Designing a minibinder against a DUF2442 domain-containing protein from Actinomycetota

The target was a DUF2442 domain-containing protein, with this sequence: MTDLHPIVDVVAVRVLSRYIIEVTFADDEVKVIDLEPVLWGEAFAPLVADYELFKAVRVDPDAGTIVWPNGADISPRMLHEKGRPAVPHRHHSTT

The starting binder was: MSEEEFENKSATEMYSMIAKEYGVSYSTVLITILEVYLENGGEEPPFLELRKRLIEKIIKKLQ

Modelled complex:
Amino acid sequence: MTDLHPIVDVVAVRVLSRYIIEVTFADDEVKVIDLEPVLWGEAFAPLVADYELFKAVRVDPDAGTIVWPNGADISPRMLHEKGRPAVPHRHHSTT
Amino acid sequence: MSEEEFENKSATEMYSMIAKEYGVSYSTVLITILEVYLENGGEEPPFLELRKRLIEKIIKKLQ
Repeated sequence: MTDLHPIVDVVAVRVLSRYIIEVTFADDEVKVIDLEPVLWGEAFAPLVADYELFKAVRVDPDAGTIVWPNGADISPRMLHEKGRPAVPHRHHSTT
Repeated sequence: MSEEEFENKSATEMYSMIAKEYGVSYSTVLITILEVYLENGGEEPPFLELRKRLIEKIIKKLQ
């Protein structure tokens, strides 16, 4: 960990539908993001070509963000900026 | 264009069309996708079932 100040780490990710993900941040914020607009270029093109690869996304706890098996990742800051809040009122259901 | 790129275009188009047809924000559609996912046992439903459930839930939100 190189960061000495609290930052908003990603602690969970779920794939909801084709290129729509839910991310949960360390402060319990939940955001839903359409990743389609950012899936371009050499690092991300394989994720569009292979939905099973896209679905294999996982949180890397050391990086505090999501990573794919091909090495692609997205910064937690970008996920926080692009995500739409999902949490406050509508997620009052129990787990 | 690969087959996956074609399917991606169709899915994104479906989300946008629902937002347009029912006069809700794109964010509302995304949140509704999450709601359907959770109700489906934490799994993505088949495409046609997702479309049906999104429309049903959005109609209820508008009442």

Every structure and every change in binding described here came from computation, not from measurement.

1. The first round, E5D/I33V, was strongly disfavored by the calculation. In the starting template, E5 on the first helix lay against target V48, and I33 on the second against target L16. Each substitution removed one carbon, perhaps leaving a side chain short of its hydrophobic partner, but the variant could not be placed reliably.

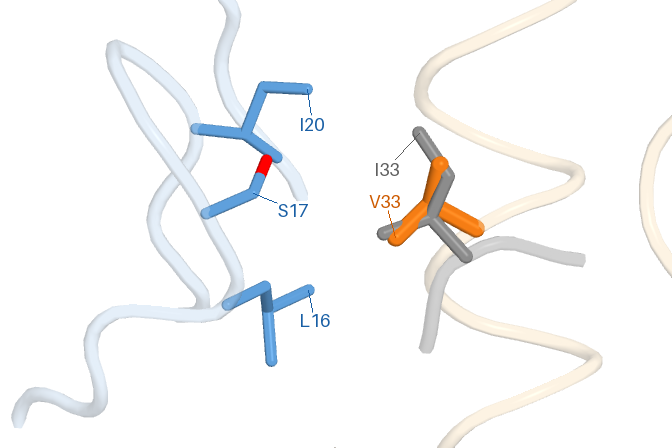
I33V near target L16, S17 and I20, with the old side chain in gray, the new one in orange and target residues in blue. Only one of the repeated predictions is pictured each time, with dashes for its possible hydrogen bonds; the text counts only contacts that most of the models share.

2. E5D/S27I also gave a much poorer predicted binder, with no dependable structure. S27, on the second helix, had hydrogen-bonded to target R84, which an isoleucine side chain cannot do. Since both rounds included E5D, that substitution could equally have been responsible.

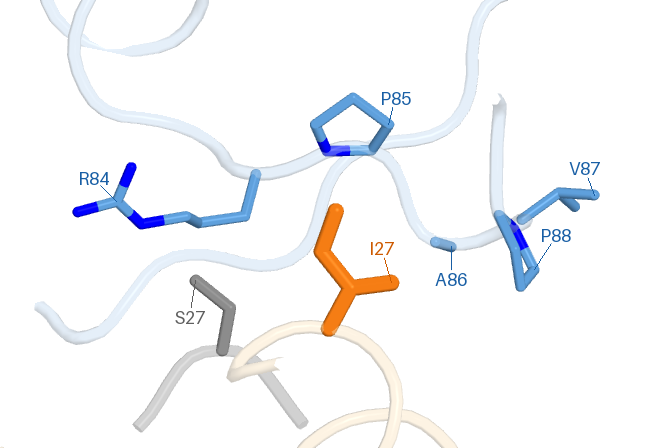
S27I beside the target loop from R84 to P88.

3. I31A alone was disfavored. From the second helix, I31 had covered target V32 and A86, spanning a strand and a loop. The new pose was uncertain, but a methyl group was probably too small for that nonpolar patch.

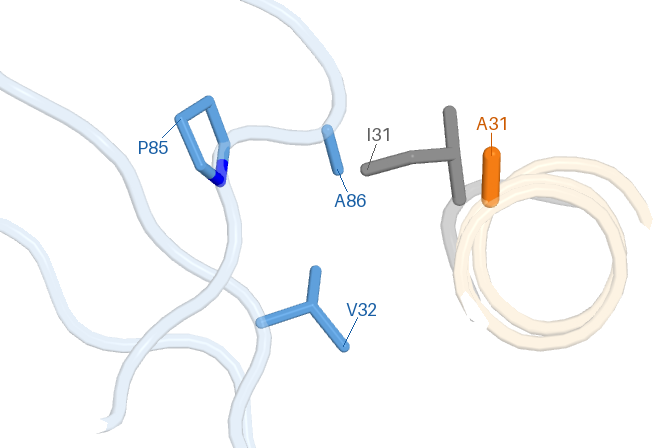
I31A with target V32, P85 and A86.

4. With L50R, predicted binding fell sharply and no clear pose emerged. L50, on the third helix, had only grazed target S17, so lost contact explained little. Replacing leucine with a charged residue may have disturbed the binder's own packing.

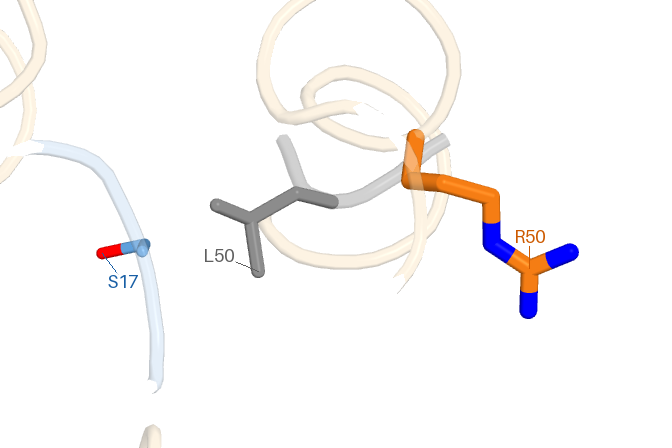
L50R near target S17, with the variant overlaid on the template's pose.

5. The calculation strongly disfavored A11Y/L38S. A11 on the first helix had rested against target R18, while L38 on the second just brushed target R14 and H91. One site gained bulk and the other lost a greasy side chain, and without a reliable model this round could not separate the effects.

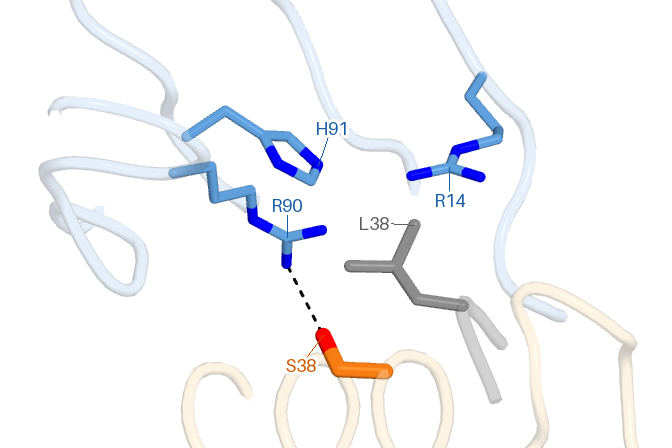
L38S with target R14, R90 and H91.

6. E7D left the prediction essentially unchanged, and the template was kept. E7 on the first helix had formed a salt bridge with target R18, whereas the shorter aspartate made no lasting contact. That particular bridge therefore seemed dispensable.

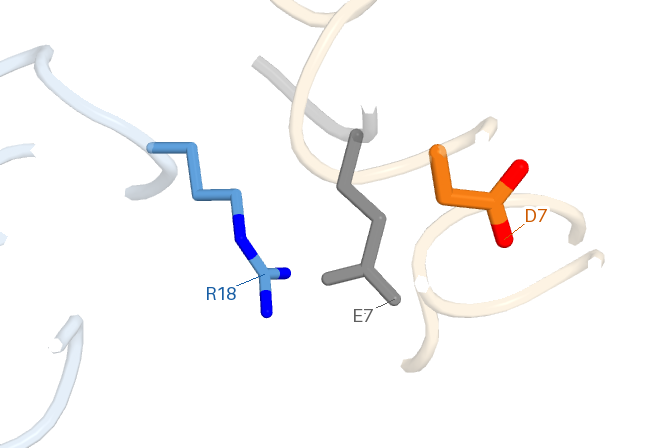
E7D beside target R18.

7. Y37H made a poorer predicted binder. The tyrosine, on the second helix, had lain across R14 and L16 of a target strand. Histidine's smaller, more polar ring may have covered them less well, although its placement was unresolved.

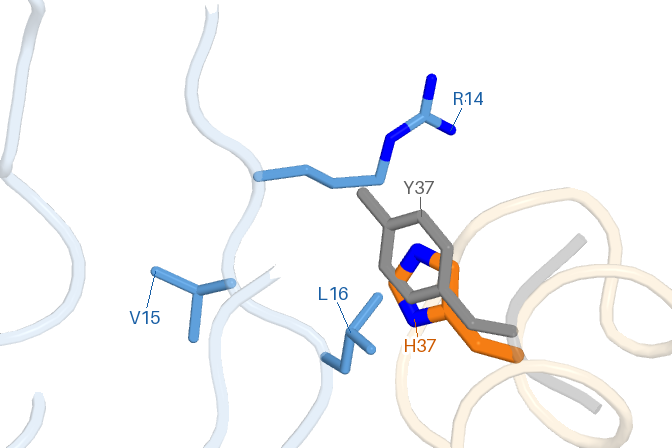
Y37H with target R14, V15 and L16.

8. L30M/E44K was heavily disfavored. L30 on the second helix had fitted against target I20 and D34. E44, in a binder loop, had touched target L16, S17 and Y51 and hydrogen-bonded to that tyrosine. Reversing its charge near target R18 and K55 was a plausible cost, but the flexible methionine might also have mattered, and no trustworthy pose settled the question.

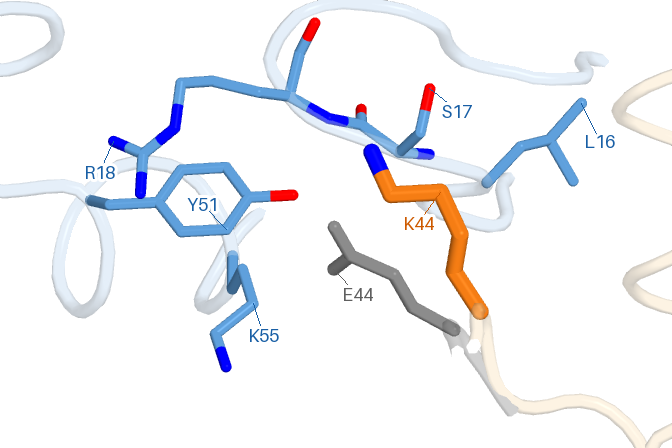
E44K with target L16, S17, R18, Y51 and K55, the variant overlaid on the template's pose.

9. Next came I31T/E44Q, a far poorer predicted binder that could not be docked with confidence. Threonine put a smaller, polar group where I31 had met target V32 and A86, echoing the loss of bulk in round 3. Glutamine kept the length of E44 but removed its charge, possibly weakening the hydrogen bond to target Y51. Either could have contributed.

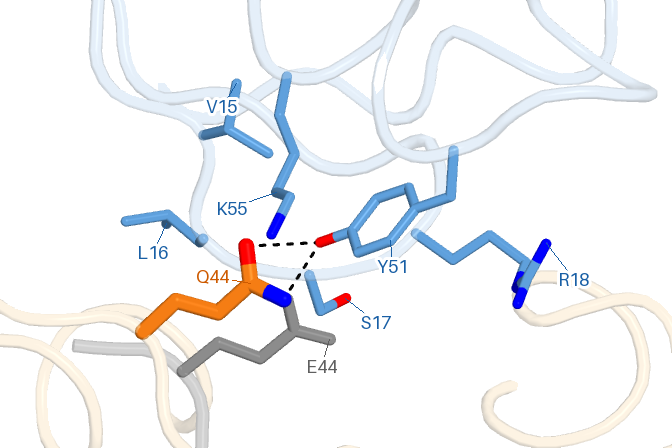
E44Q among target V15, L16, S17, R18, Y51 and K55.

10. For L34A/L38I, the calculation was again strongly unfavorable, and the pose indeterminate. L34 on the second helix had filled the space over target L16 and V32, which alanine would probably leave open. Isoleucine at the peripheral position 38 might also have hurt, since its branching suits a helix less well.

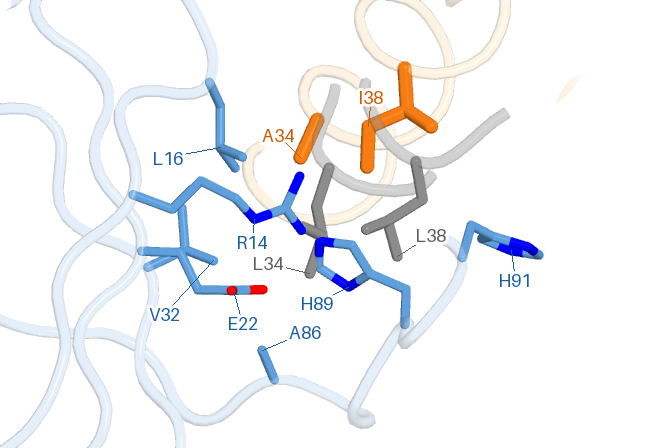
L34A/L38I with target R14, L16, E22, V32, A86, H89 and H91.

11. A11Y/S16Q was favored by the calculation and became the template. Binder Y11 lay against target R18 as alanine had, but offered a broad ring to the arginine. Position 16, also on the first helix, made no persistent target contact before or after, though glutamine may have steadied the helix. Neither was tested alone, but the result cast suspicion on L38S in round 5.

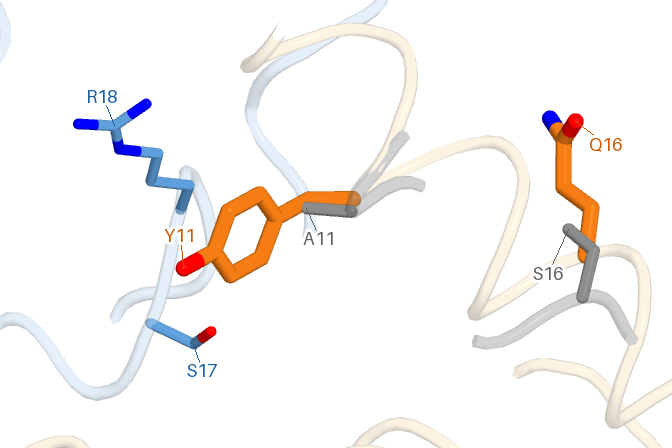
A11Y/S16Q with target S17 and R18.

12. L34R produced a much better predicted binder and was carried forward. The arginine retained leucine's contacts with target L16 and V32, reached target A86, and added a salt bridge to target E22. Its long stem apparently served as a hydrophobic side chain while its tip found an acid, outweighing the nearby positive charge of target R14. Contacts shifted on the first helix too: Y11 gained interactions with target R18, Y19 and E36, while binder E4 lost those with target R18, A49 and Y51.

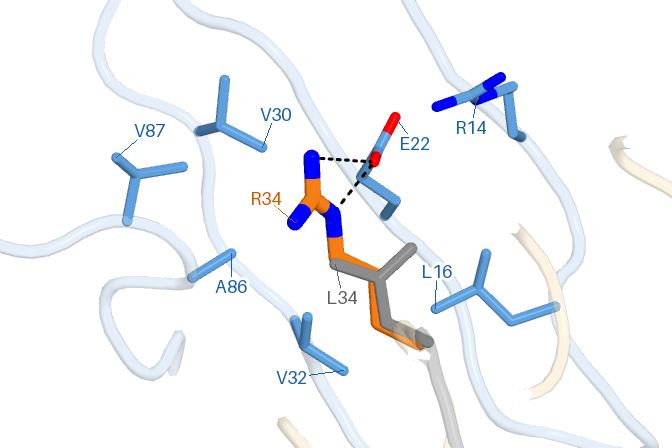
L34R with target R14, L16, E22, V32 and A86.

13. I33P/Y37W was a far poorer predicted binder than this new template. I33 had been touching target I20, and Y37 still covered target R14 and L16. Proline probably disrupted the second helix, so with no credible pose, little could be learned about tryptophan.

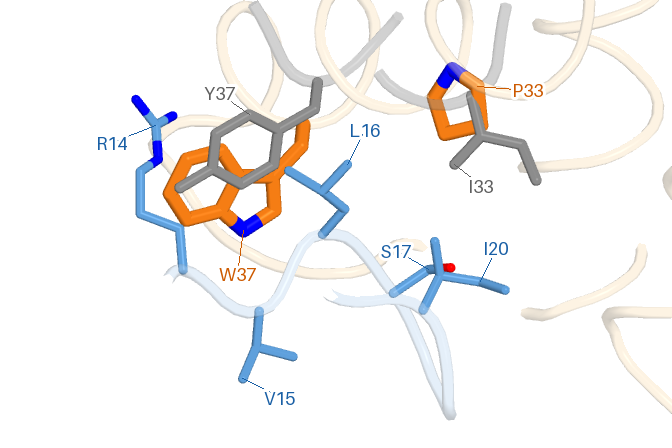
I33P/Y37W with target R14 to S17 and I20.

14. The pair Y26N/L38Q was strongly disfavored. Y26 on the second helix had both leaned on target D34 and hydrogen-bonded to it, and asparagine probably lacked the reach to do the same. L38 had only skimmed target R14, but glutamine there could have affected the fold. The modelled complex was too uncertain to distinguish these explanations.

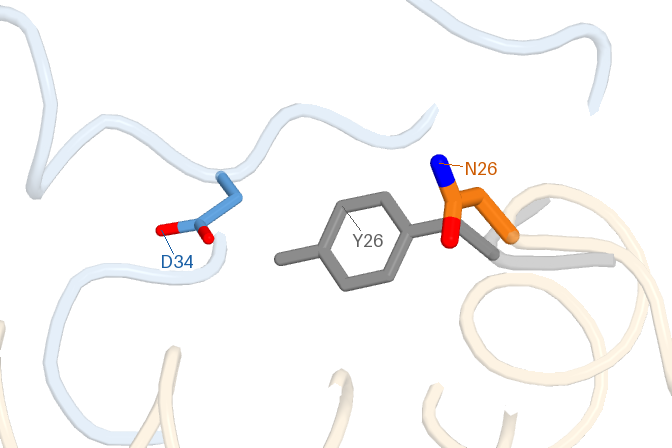
Y26N near target D34, with the variant overlaid on the template's pose.

15. T12K/S27Y was strongly favored, and both substitutions entered the template. On the first helix, T12 had hydrogen-bonded to target D34 and E36; lysine formed salt bridges with both acids and lay against target Y19. Y27 gave up serine's hydrogen bond to target R84, but rested on R84 and P85 and bonded to the P85 backbone. Charge pairing and broader coverage could each have helped. Meanwhile, binder E4 regained target R18 and A49, binder N8 bonded to R18, and Y11 lost its additional contacts from round 12.

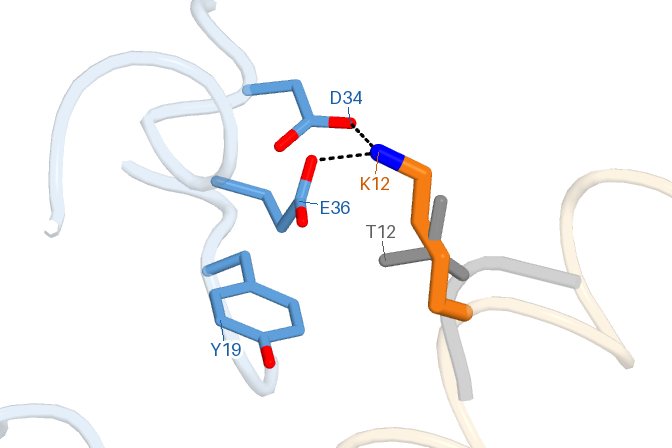
T12K with target Y19, D34 and E36, the previous binder overlaid on the new pose.

16. I33N/E44M came out as a much poorer predicted binder, lacking a well-defined pose. Asparagine put a polar group where I33 had met target L16, and methionine could not reproduce the hydrogen bonds from E44 to target S17 and Y51. Both were plausible losses.

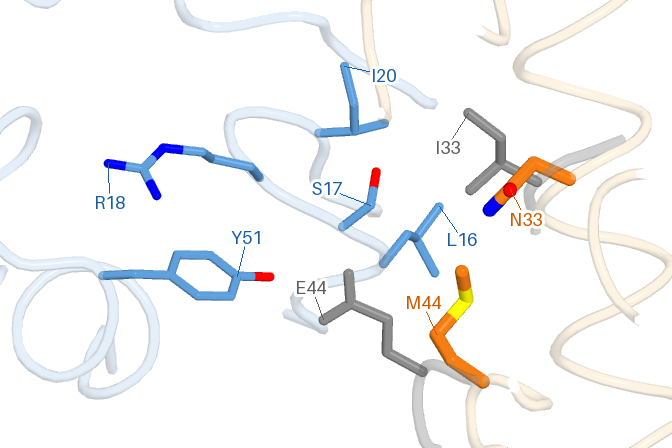
I33N/E44M with target L16, S17, R18, I20 and Y51.

17. E4I was disfavored by the calculation. Near the start of the first helix, E4 had formed a salt bridge with target R18, hydrogen-bonded to the backbone of target Y51 and touched target A49. Isoleucine kept only the A49 contact. Binder E7 took over the bridge to R18, but apparently did not make up for the lost polar interactions.

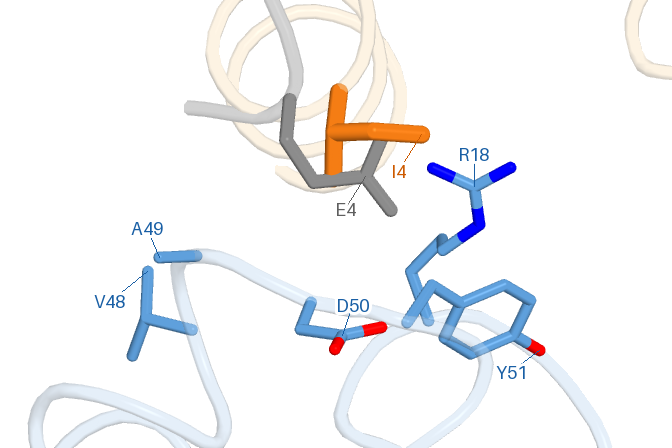
E4I with target R18 and V48 to Y51.

The best design was therefore the template from round 15, carrying A11Y/T12K/S16Q/S27Y/L34R. It was a far better predicted binder than the start, with a confidently modelled interface: MSEEEFENKSYKEMYQMIAKEYGVSYYTVLITIREVYLENGGEEPPFLELRKRLIEKIIKKLQ

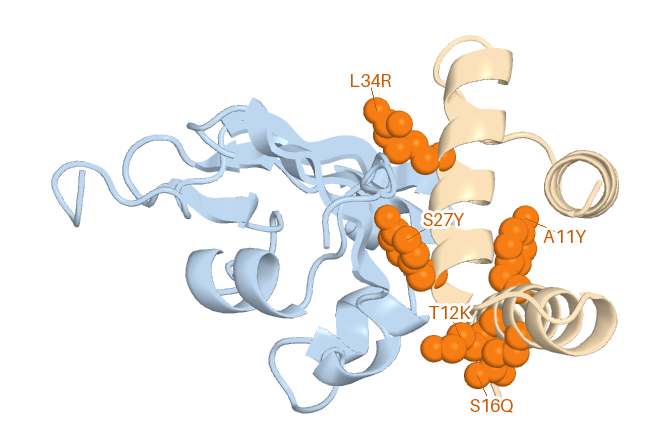
The final complex, with the target in pale blue, the binder in pale orange and the substituted side chains as orange spheres.

Overall, the predictions favored a second helix that covered the target's strands, including L16, I20 and V32, and the loop around A86. The best design used nonpolar L30, I31 and I33 and aromatic Y37 there. The clearest single gain was arginine at binder position 34, which preserved that coverage and paired with target E22.

Around this patch, the predictions favored polar groups matched to their partners: binder E4 by target R18, K12 by target D34 and E36, Y26 by target D34, and E44 by target S17 and Y51. Tyrosines at binder positions 11 and 27 lay against target R18 and R84, while N8 and Y15 added hydrogen bonds. Evidence for most of these came from paired substitutions or modelled contacts alone.

The calculations argued against shrinking I31 or Y37, removing the acid at position 4, and putting arginine at position 50. More tentatively, they argued against proline in the second helix and against replacing E5, Y26, I33, L38 or E44, which were only ever changed alongside another residue.